User: The target is a molybdenum cofactor carrier from Glomeromycetes: MFLTIRSGGQTGVDRATLDAALDYNNTITKDNVKKSFFIHVTGWCPKGRLAEDGSISLRYPLIETPTSLYSERTEWNIRDADATMVLLLSATTPPDHGTNFTIEKANQLQKPSKIIFLDDNIITNINEVLYWINVNKIKTLNVAGSRESNCSGIYIKAYEFVSTLLEKRRTEE
The starting design is a 65-residue minibinder: MASSKMTAAERRQVDRLVAYFKRAVAEGRAERSEYMFLRRIQRAKDGLLSDGQRGAIRQLDRKAR
Where do they meet?

Expert: Mainly along the target helix running from Tyr155 to Glu167, with further contacts at target Asp23, Lys30, Asp31 and Arg59. The binder's second and third helices supply much of the interface. All structures and binding outcomes here are computed, not measured.

User: What happens with Ser33Pro, Arg40Glu, Lys45Val and Ser50Gly?

Expert: The variant is predicted to bind far more weakly, with no reliable pose. Binder Arg40, in helix 2, normally pairs with target Glu160 and Glu167, where glutamate would likely be repelled. Valine cannot keep the loop's salt bridge to target Asp31, and proline may distort helix 2.

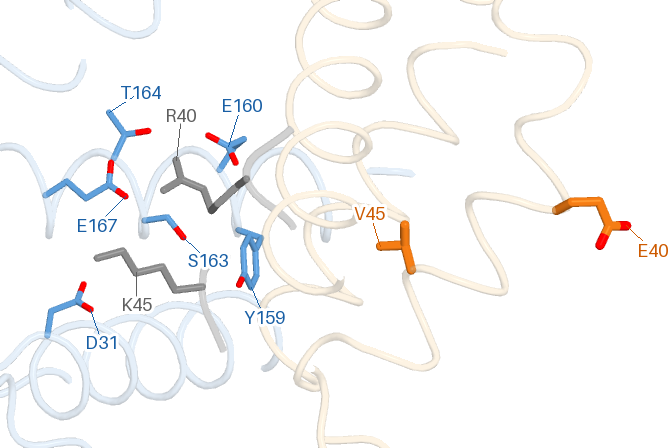
Arg40Glu and Lys45Val overlaid on the earlier pose near target Asp31, Glu160 and Glu167, with old side chains gray, new ones orange and target residues blue. Throughout, dashed lines are the polar contacts of just the one model drawn; the text goes by what most predictions agree on, which may be fewer bonds.

User: Glu31Ala with Gly52Arg?

Expert: The score is about level, so neither is kept. The binder's loop loses its salt bridge to target Lys157. Arg52, in helix 3, gains one to target Asp53 and packs against target Tyr155, but also approaches the positive target Arg15. Gains and costs may cancel.

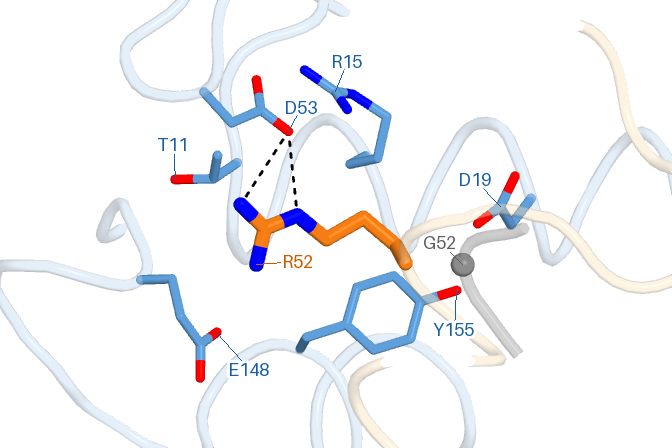
Gly52Arg with target Arg15, Asp53 and Tyr155.

User: Glu34Asp and Leu60Tyr?

Expert: This pair is far inferior by the score and cannot be placed with confidence. Binder Glu34 in helix 2 only grazes target Ile156, while Leu60 in helix 3 rests against it. Tyrosine may be too bulky there, though neither edit is tested alone.

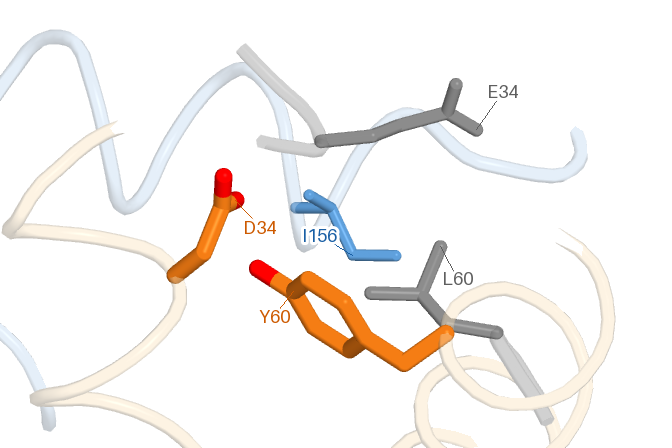
Leu60Tyr and Glu34Asp with target Ile156.

User: Ala2Gln?

Expert: Predicted binding is essentially unchanged, and the edit is dropped. Either side chain at the binder's N-terminus lies against target Arg59, so the extra length seems to add little.

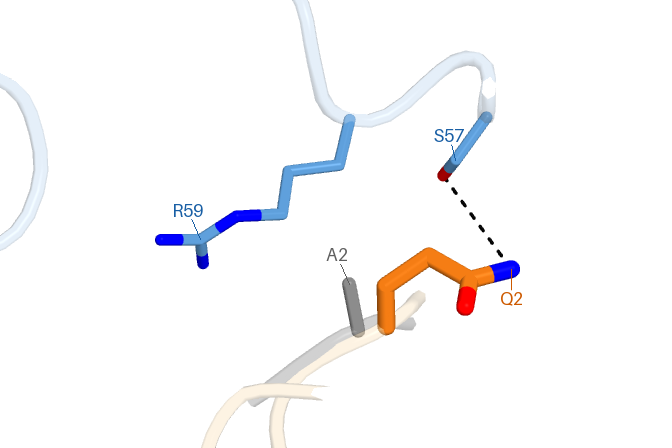
Ala2Gln with target Ser57 and Arg59.

User: How about Glu31Pro, Arg32Gln, Glu34Asp and Phe37Leu?

Expert: Weaker binding is predicted, and the pose is uncertain. Binder Phe37, in helix 2, covers target Ile156 and Tyr159, which the smaller leucine may do less well. Proline also removes the charge that pairs with target Lys157.

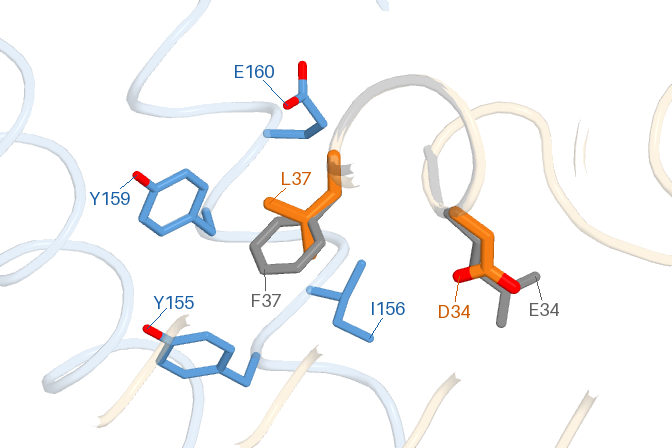
Phe37Leu and Glu34Asp overlaid on the earlier pose near target Ile156 and Tyr159.

User: Ser3Arg, Ser33Ala, Phe37Tyr and Gly52Ser?

Expert: By the score this is far inferior, and no dependable pose emerges. Arginine replaces the binder serine that hydrogen-bonds to target Arg59, potentially bringing like charges together. Tyrosine adds a hydroxyl beside the target's Ile156 and Tyr159. Either could contribute.

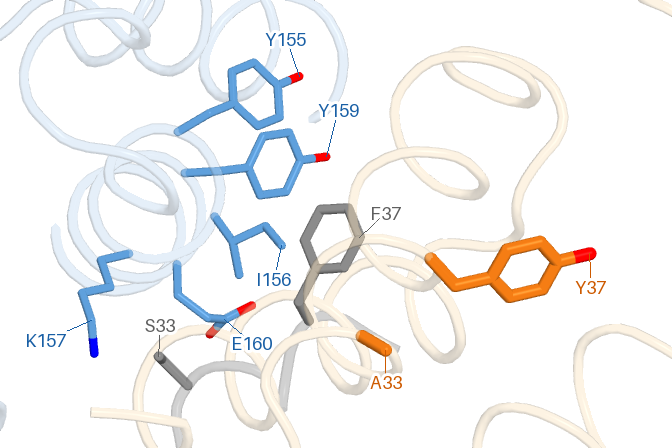
Phe37Tyr and Ser33Ala overlaid on the earlier pose near target Ile156, Lys157 and Tyr159.

User: Gln53Lys and Gly55Lys?

Expert: The design is predicted to bind far more tightly and becomes the best design so far. Both edits sit in helix 3. Binder Gln53 hydrogen-bonds to target Asp23 and Tyr159. Lysine instead makes a salt bridge to Asp23 and a backbone hydrogen bond with target Tyr155, while still lying against Tyr159. Binder Lys55 pairs with target Asp53, where glycine has no lasting contact. Positive charge appears to suit these acidic partners.

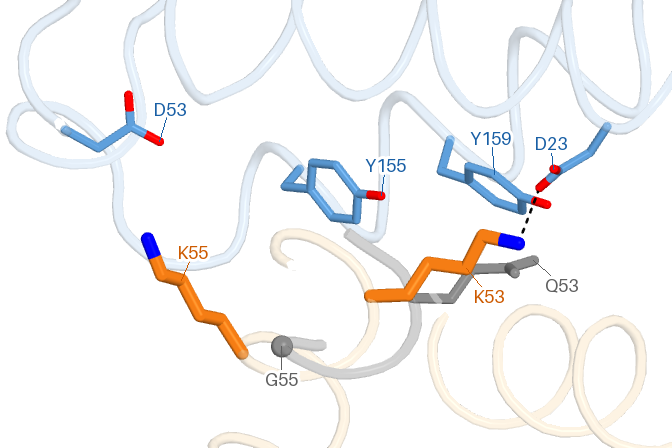
Gln53Lys and Gly55Lys with target Asp23, Asp53, Tyr155 and Tyr159.

User: Gln59Tyr?

Expert: It is superior by the score and joins the two lysines in the best design so far. Glutamine at this helix 3 position only brushes the target, whereas tyrosine packs against target Ser152, Gly153 and Ile156. The broad ring probably fills space that glutamine leaves open.

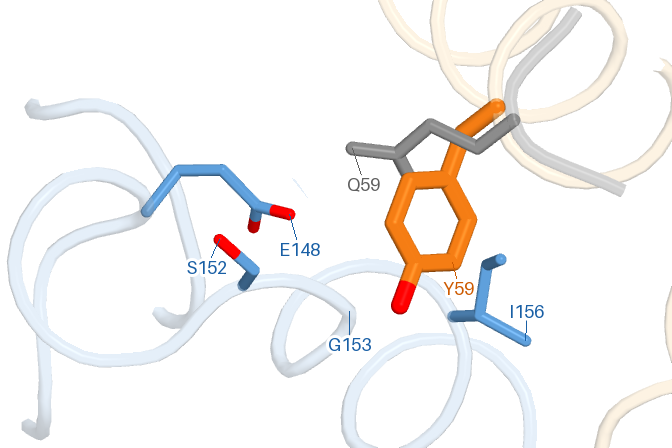
Gln59Tyr with target Ser152, Gly153 and Ile156.

User: Phe37His, Leu48Ser, Lys53Ala and Lys55Leu?

Expert: Predicted binding is much weaker, with no trustworthy pose. The binder loses both lysines that pair with target Asp23 and Asp53. It also puts a more polar ring against target Tyr155, Ile156 and Tyr159.

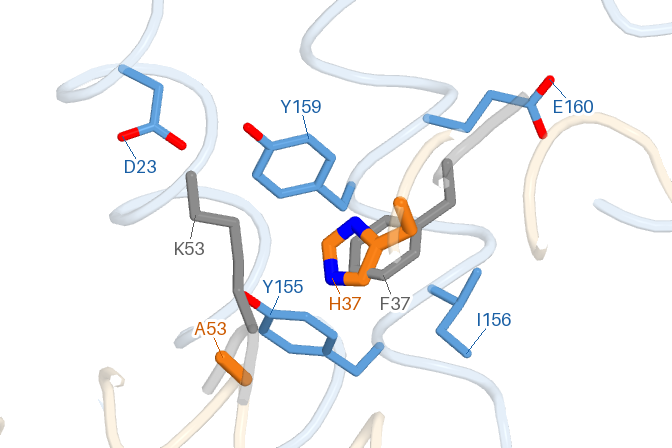
Phe37His and Lys53Ala with target Asp23, Tyr155, Ile156 and Tyr159.

User: And Lys53Gln alone?

Expert: The reversal is far inferior by the score. Glutamine still hydrogen-bonds to target Asp23, but the salt bridge goes, as do the contacts with target Tyr155 and Tyr159. Since binder Lys55 remains, this isolates Lys53 as important, probably for both its charge and its long hydrocarbon stem.

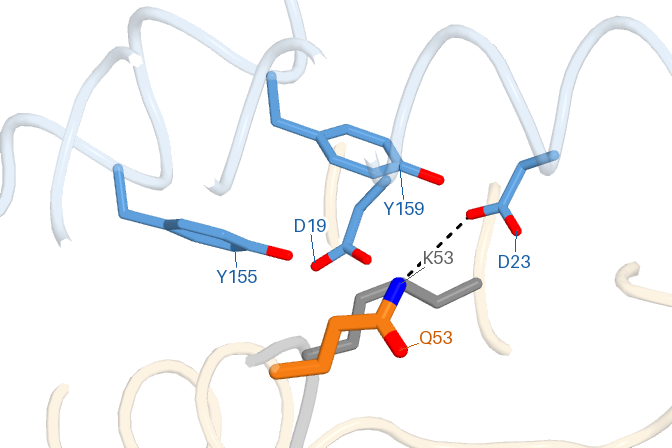
Lys53Gln with target Asp23, Tyr155 and Tyr159.

User: Ala56Pro and Leu60Arg?

Expert: Together they are predicted to bind much more weakly, leaving the placement unresolved. Binder Ala56 nestles against target Tyr155 and Ile156, and Leu60 also meets Ile156. Proline may kink helix 3, while arginine brings charge to a nonpolar contact.

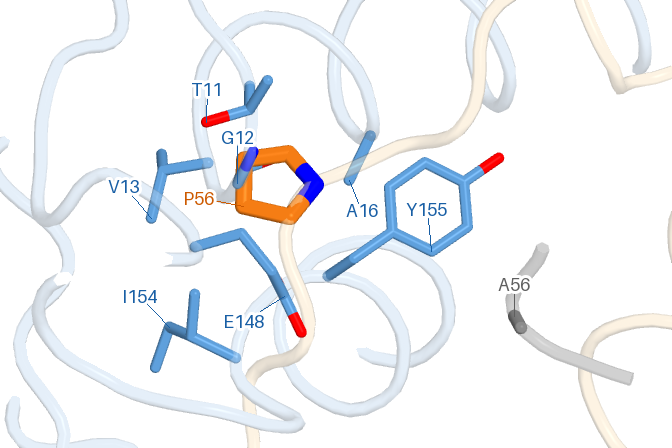
Ala56Pro overlaid on the earlier pose near target Ile154 and Tyr155.

User: Ser50Lys, Ala56Leu, Tyr59Gln and Leu60Val?

Expert: This set is far inferior by the score and has no settled pose. It gives up binder Tyr59 and the strand residue Ser50, which hydrogen-bonds to target Asp19. Leucine may also crowd target Tyr155, and valine may fall short of target Ile156.

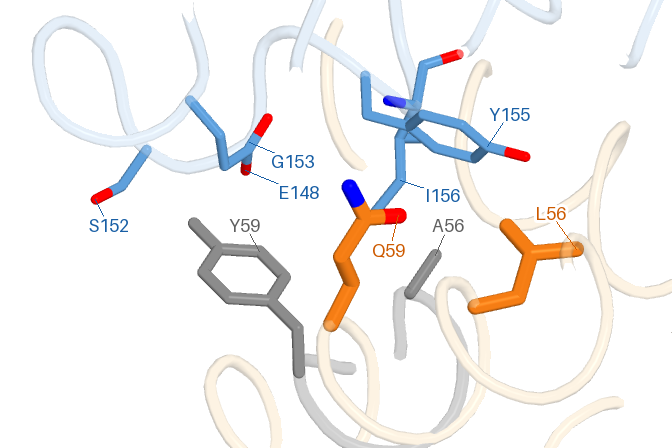
Tyr59Gln and Ala56Leu overlaid on the earlier pose near target Ser152, Tyr155 and Ile156.

User: Glu34Met and Gly52Leu?

Expert: The prediction is far weaker binding, without a credible pose. Both original binder residues make only glancing contact, Glu34 with target Ile156 and Gly52 with target Asp19 and Tyr155. Those contacts don't explain the drop, and size alone is doubtful because the earlier variant with Arg52 holds level.

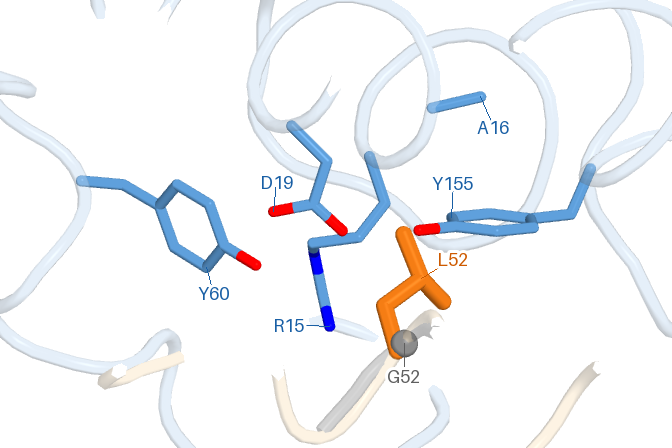
Gly52Leu overlaid on the earlier pose near target Arg15, Asp19 and Tyr155.

User: Ser33His, Phe37Gln, Asp46Glu and Ala56Arg?

Expert: The result is far inferior by the score, and its docking is uncertain. Glutamine removes the binder's aromatic cover from target Tyr155, Ile156 and Tyr159. Arginine puts a long, charged side chain where alanine fits against that same patch. Both are plausible causes.

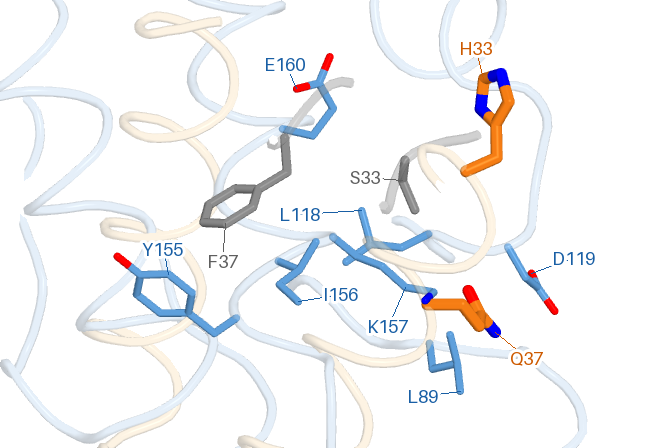
Phe37Gln and Ser33His overlaid on the earlier pose near target Tyr155, Ile156 and Lys157.

User: Ser33Ala, Glu34Pro, Arg40His and Tyr59Met?

Expert: These are predicted to bind far more weakly, with no clear pose. Histidine is short and mostly neutral, so it is unlikely to keep binder Arg40's bridges to target Glu160 and Glu167. Methionine lacks the ring that covers target Gly153, and proline may disrupt helix 2.

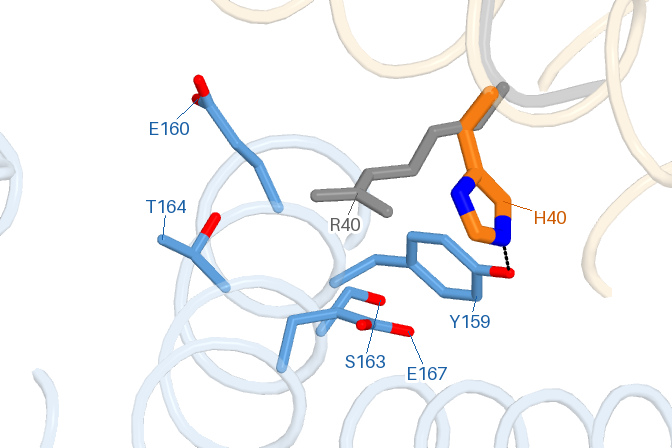
Arg40His with target Glu160, Ser163 and Glu167.

User: Asp46Trp and Gly52Met?

Expert: The pair is inferior by the score. In the binder's loop, tryptophan loses the aspartate's contact with target Lys30. Met52 reaches target Thr11, Arg15 and Tyr155, but binder Lys53 loses its packing and backbone hydrogen bond with Tyr155. The new contacts may come at the expense of more useful ones.

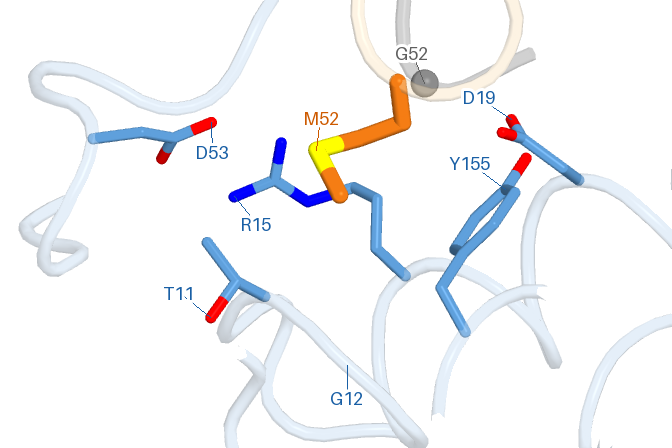
Gly52Met with target Thr11, Arg15 and Tyr155.

User: Ala2His and Ser3Gln?

Expert: The score hardly moves, so neither is carried forward. Binder His2 rests on target Ser57 instead of Arg59, and Gln3 touches Arg59 without serine's hydrogen bond. That bond appears dispensable here.

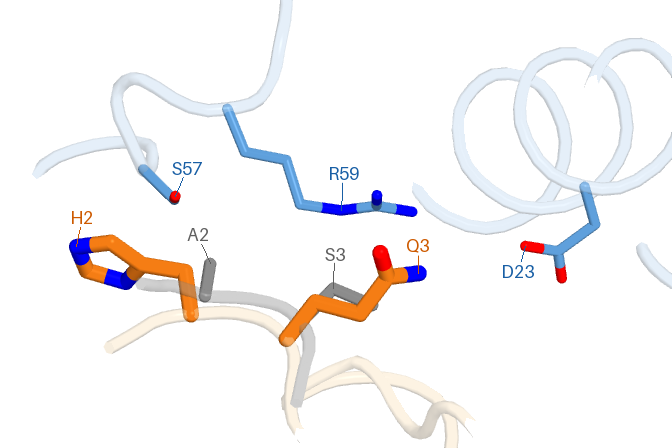
Ala2His and Ser3Gln with target Ser57 and Arg59.

User: Ala19Arg, Glu31Ser, Met36Arg and Leu48Asp?

Expert: This variant is predicted to bind more tightly, and all four edits enter the best design so far. In helix 2, binder Arg36 keeps methionine's packing against target Glu160 and adds a salt bridge. Binder Ser31 trades a salt bridge with target Lys157 for a hydrogen bond, and Ser33 now packs against that lysine. Binder positions 19 and 48 have no persistent target contact before or after. Arg36 is a plausible source of the gain, but no round isolates it.

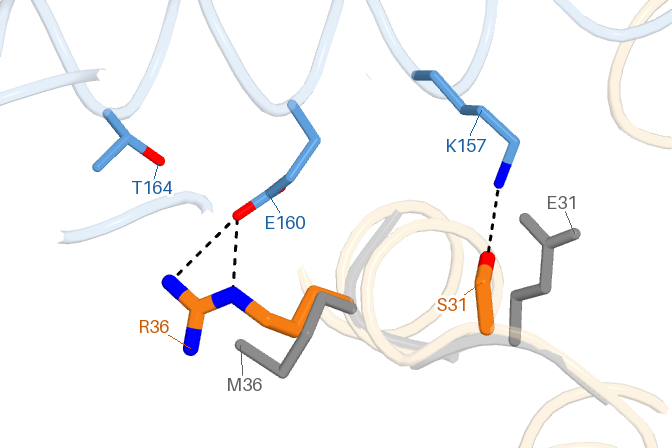
Met36Arg and Glu31Ser with target Lys157 and Glu160.

User: Ala2Val, Glu34Leu, Asp46Glu and Ala56Val?

Expert: Binding is predicted to be much weaker, and no convincing pose remains. Branched valine may not fit where binder Ala56 meets target Tyr155 and Ile156. The other edits alter lighter contacts, including the loop's with target Lys30, and could share responsibility.

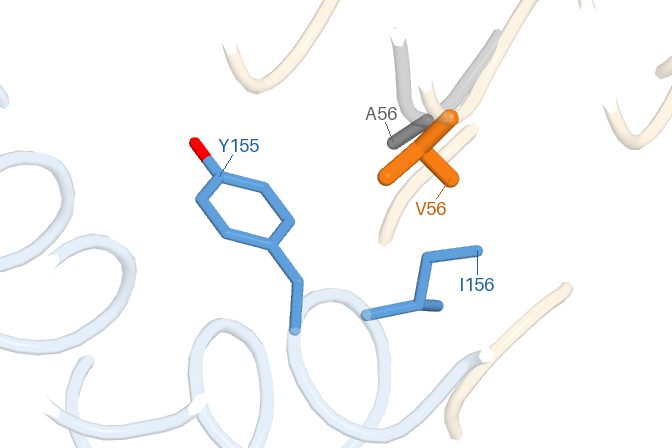
Ala56Val overlaid on the earlier pose near target Tyr155 and Ile156.

User: Which design is best overall?

Expert: The one carrying Ala19Arg, Glu31Ser, Met36Arg, Leu48Asp, Gln53Lys, Gly55Lys and Gln59Tyr. It is predicted to bind far more tightly than the start, with a confidently modelled interface.
Its sequence is: MASSKMTAAERRQVDRLVRYFKRAVAEGRASRSEYRFLRRIQRAKDGDLSDGKRKAIRYLDRKAR

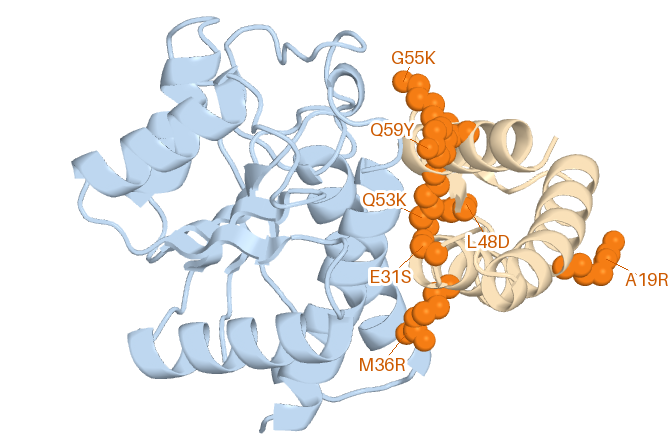
The final complex, with the target pale blue, the binder pale orange and side chains that differ from the start as orange spheres.

User: What does this target want from a binder?

Expert: The predictions favor close packing on target Tyr155, Ile156 and Tyr159, surrounded by positive side chains that meet the target's acids. The clearest evidence supports binder Lys53, facing target Asp23, and binder Tyr59, lying over target Ser152, Gly153 and Ile156.

The best design also pairs binder Lys55 with target Asp53, Arg36 with target Glu160, Arg40 with target Glu160 and Glu167, and Lys45 with target Asp31. Its nonpolar center uses an aromatic Phe37, a small Ala56 and an aliphatic Leu60. Every variant changing any of those three fares worse, though always alongside other edits.

The predictions argue against removing the charges at binder positions 40 and 53, enlarging position 56, or putting proline in the contact helices. Added bulk at binder position 52 and changes at the N-terminus show no predicted benefit.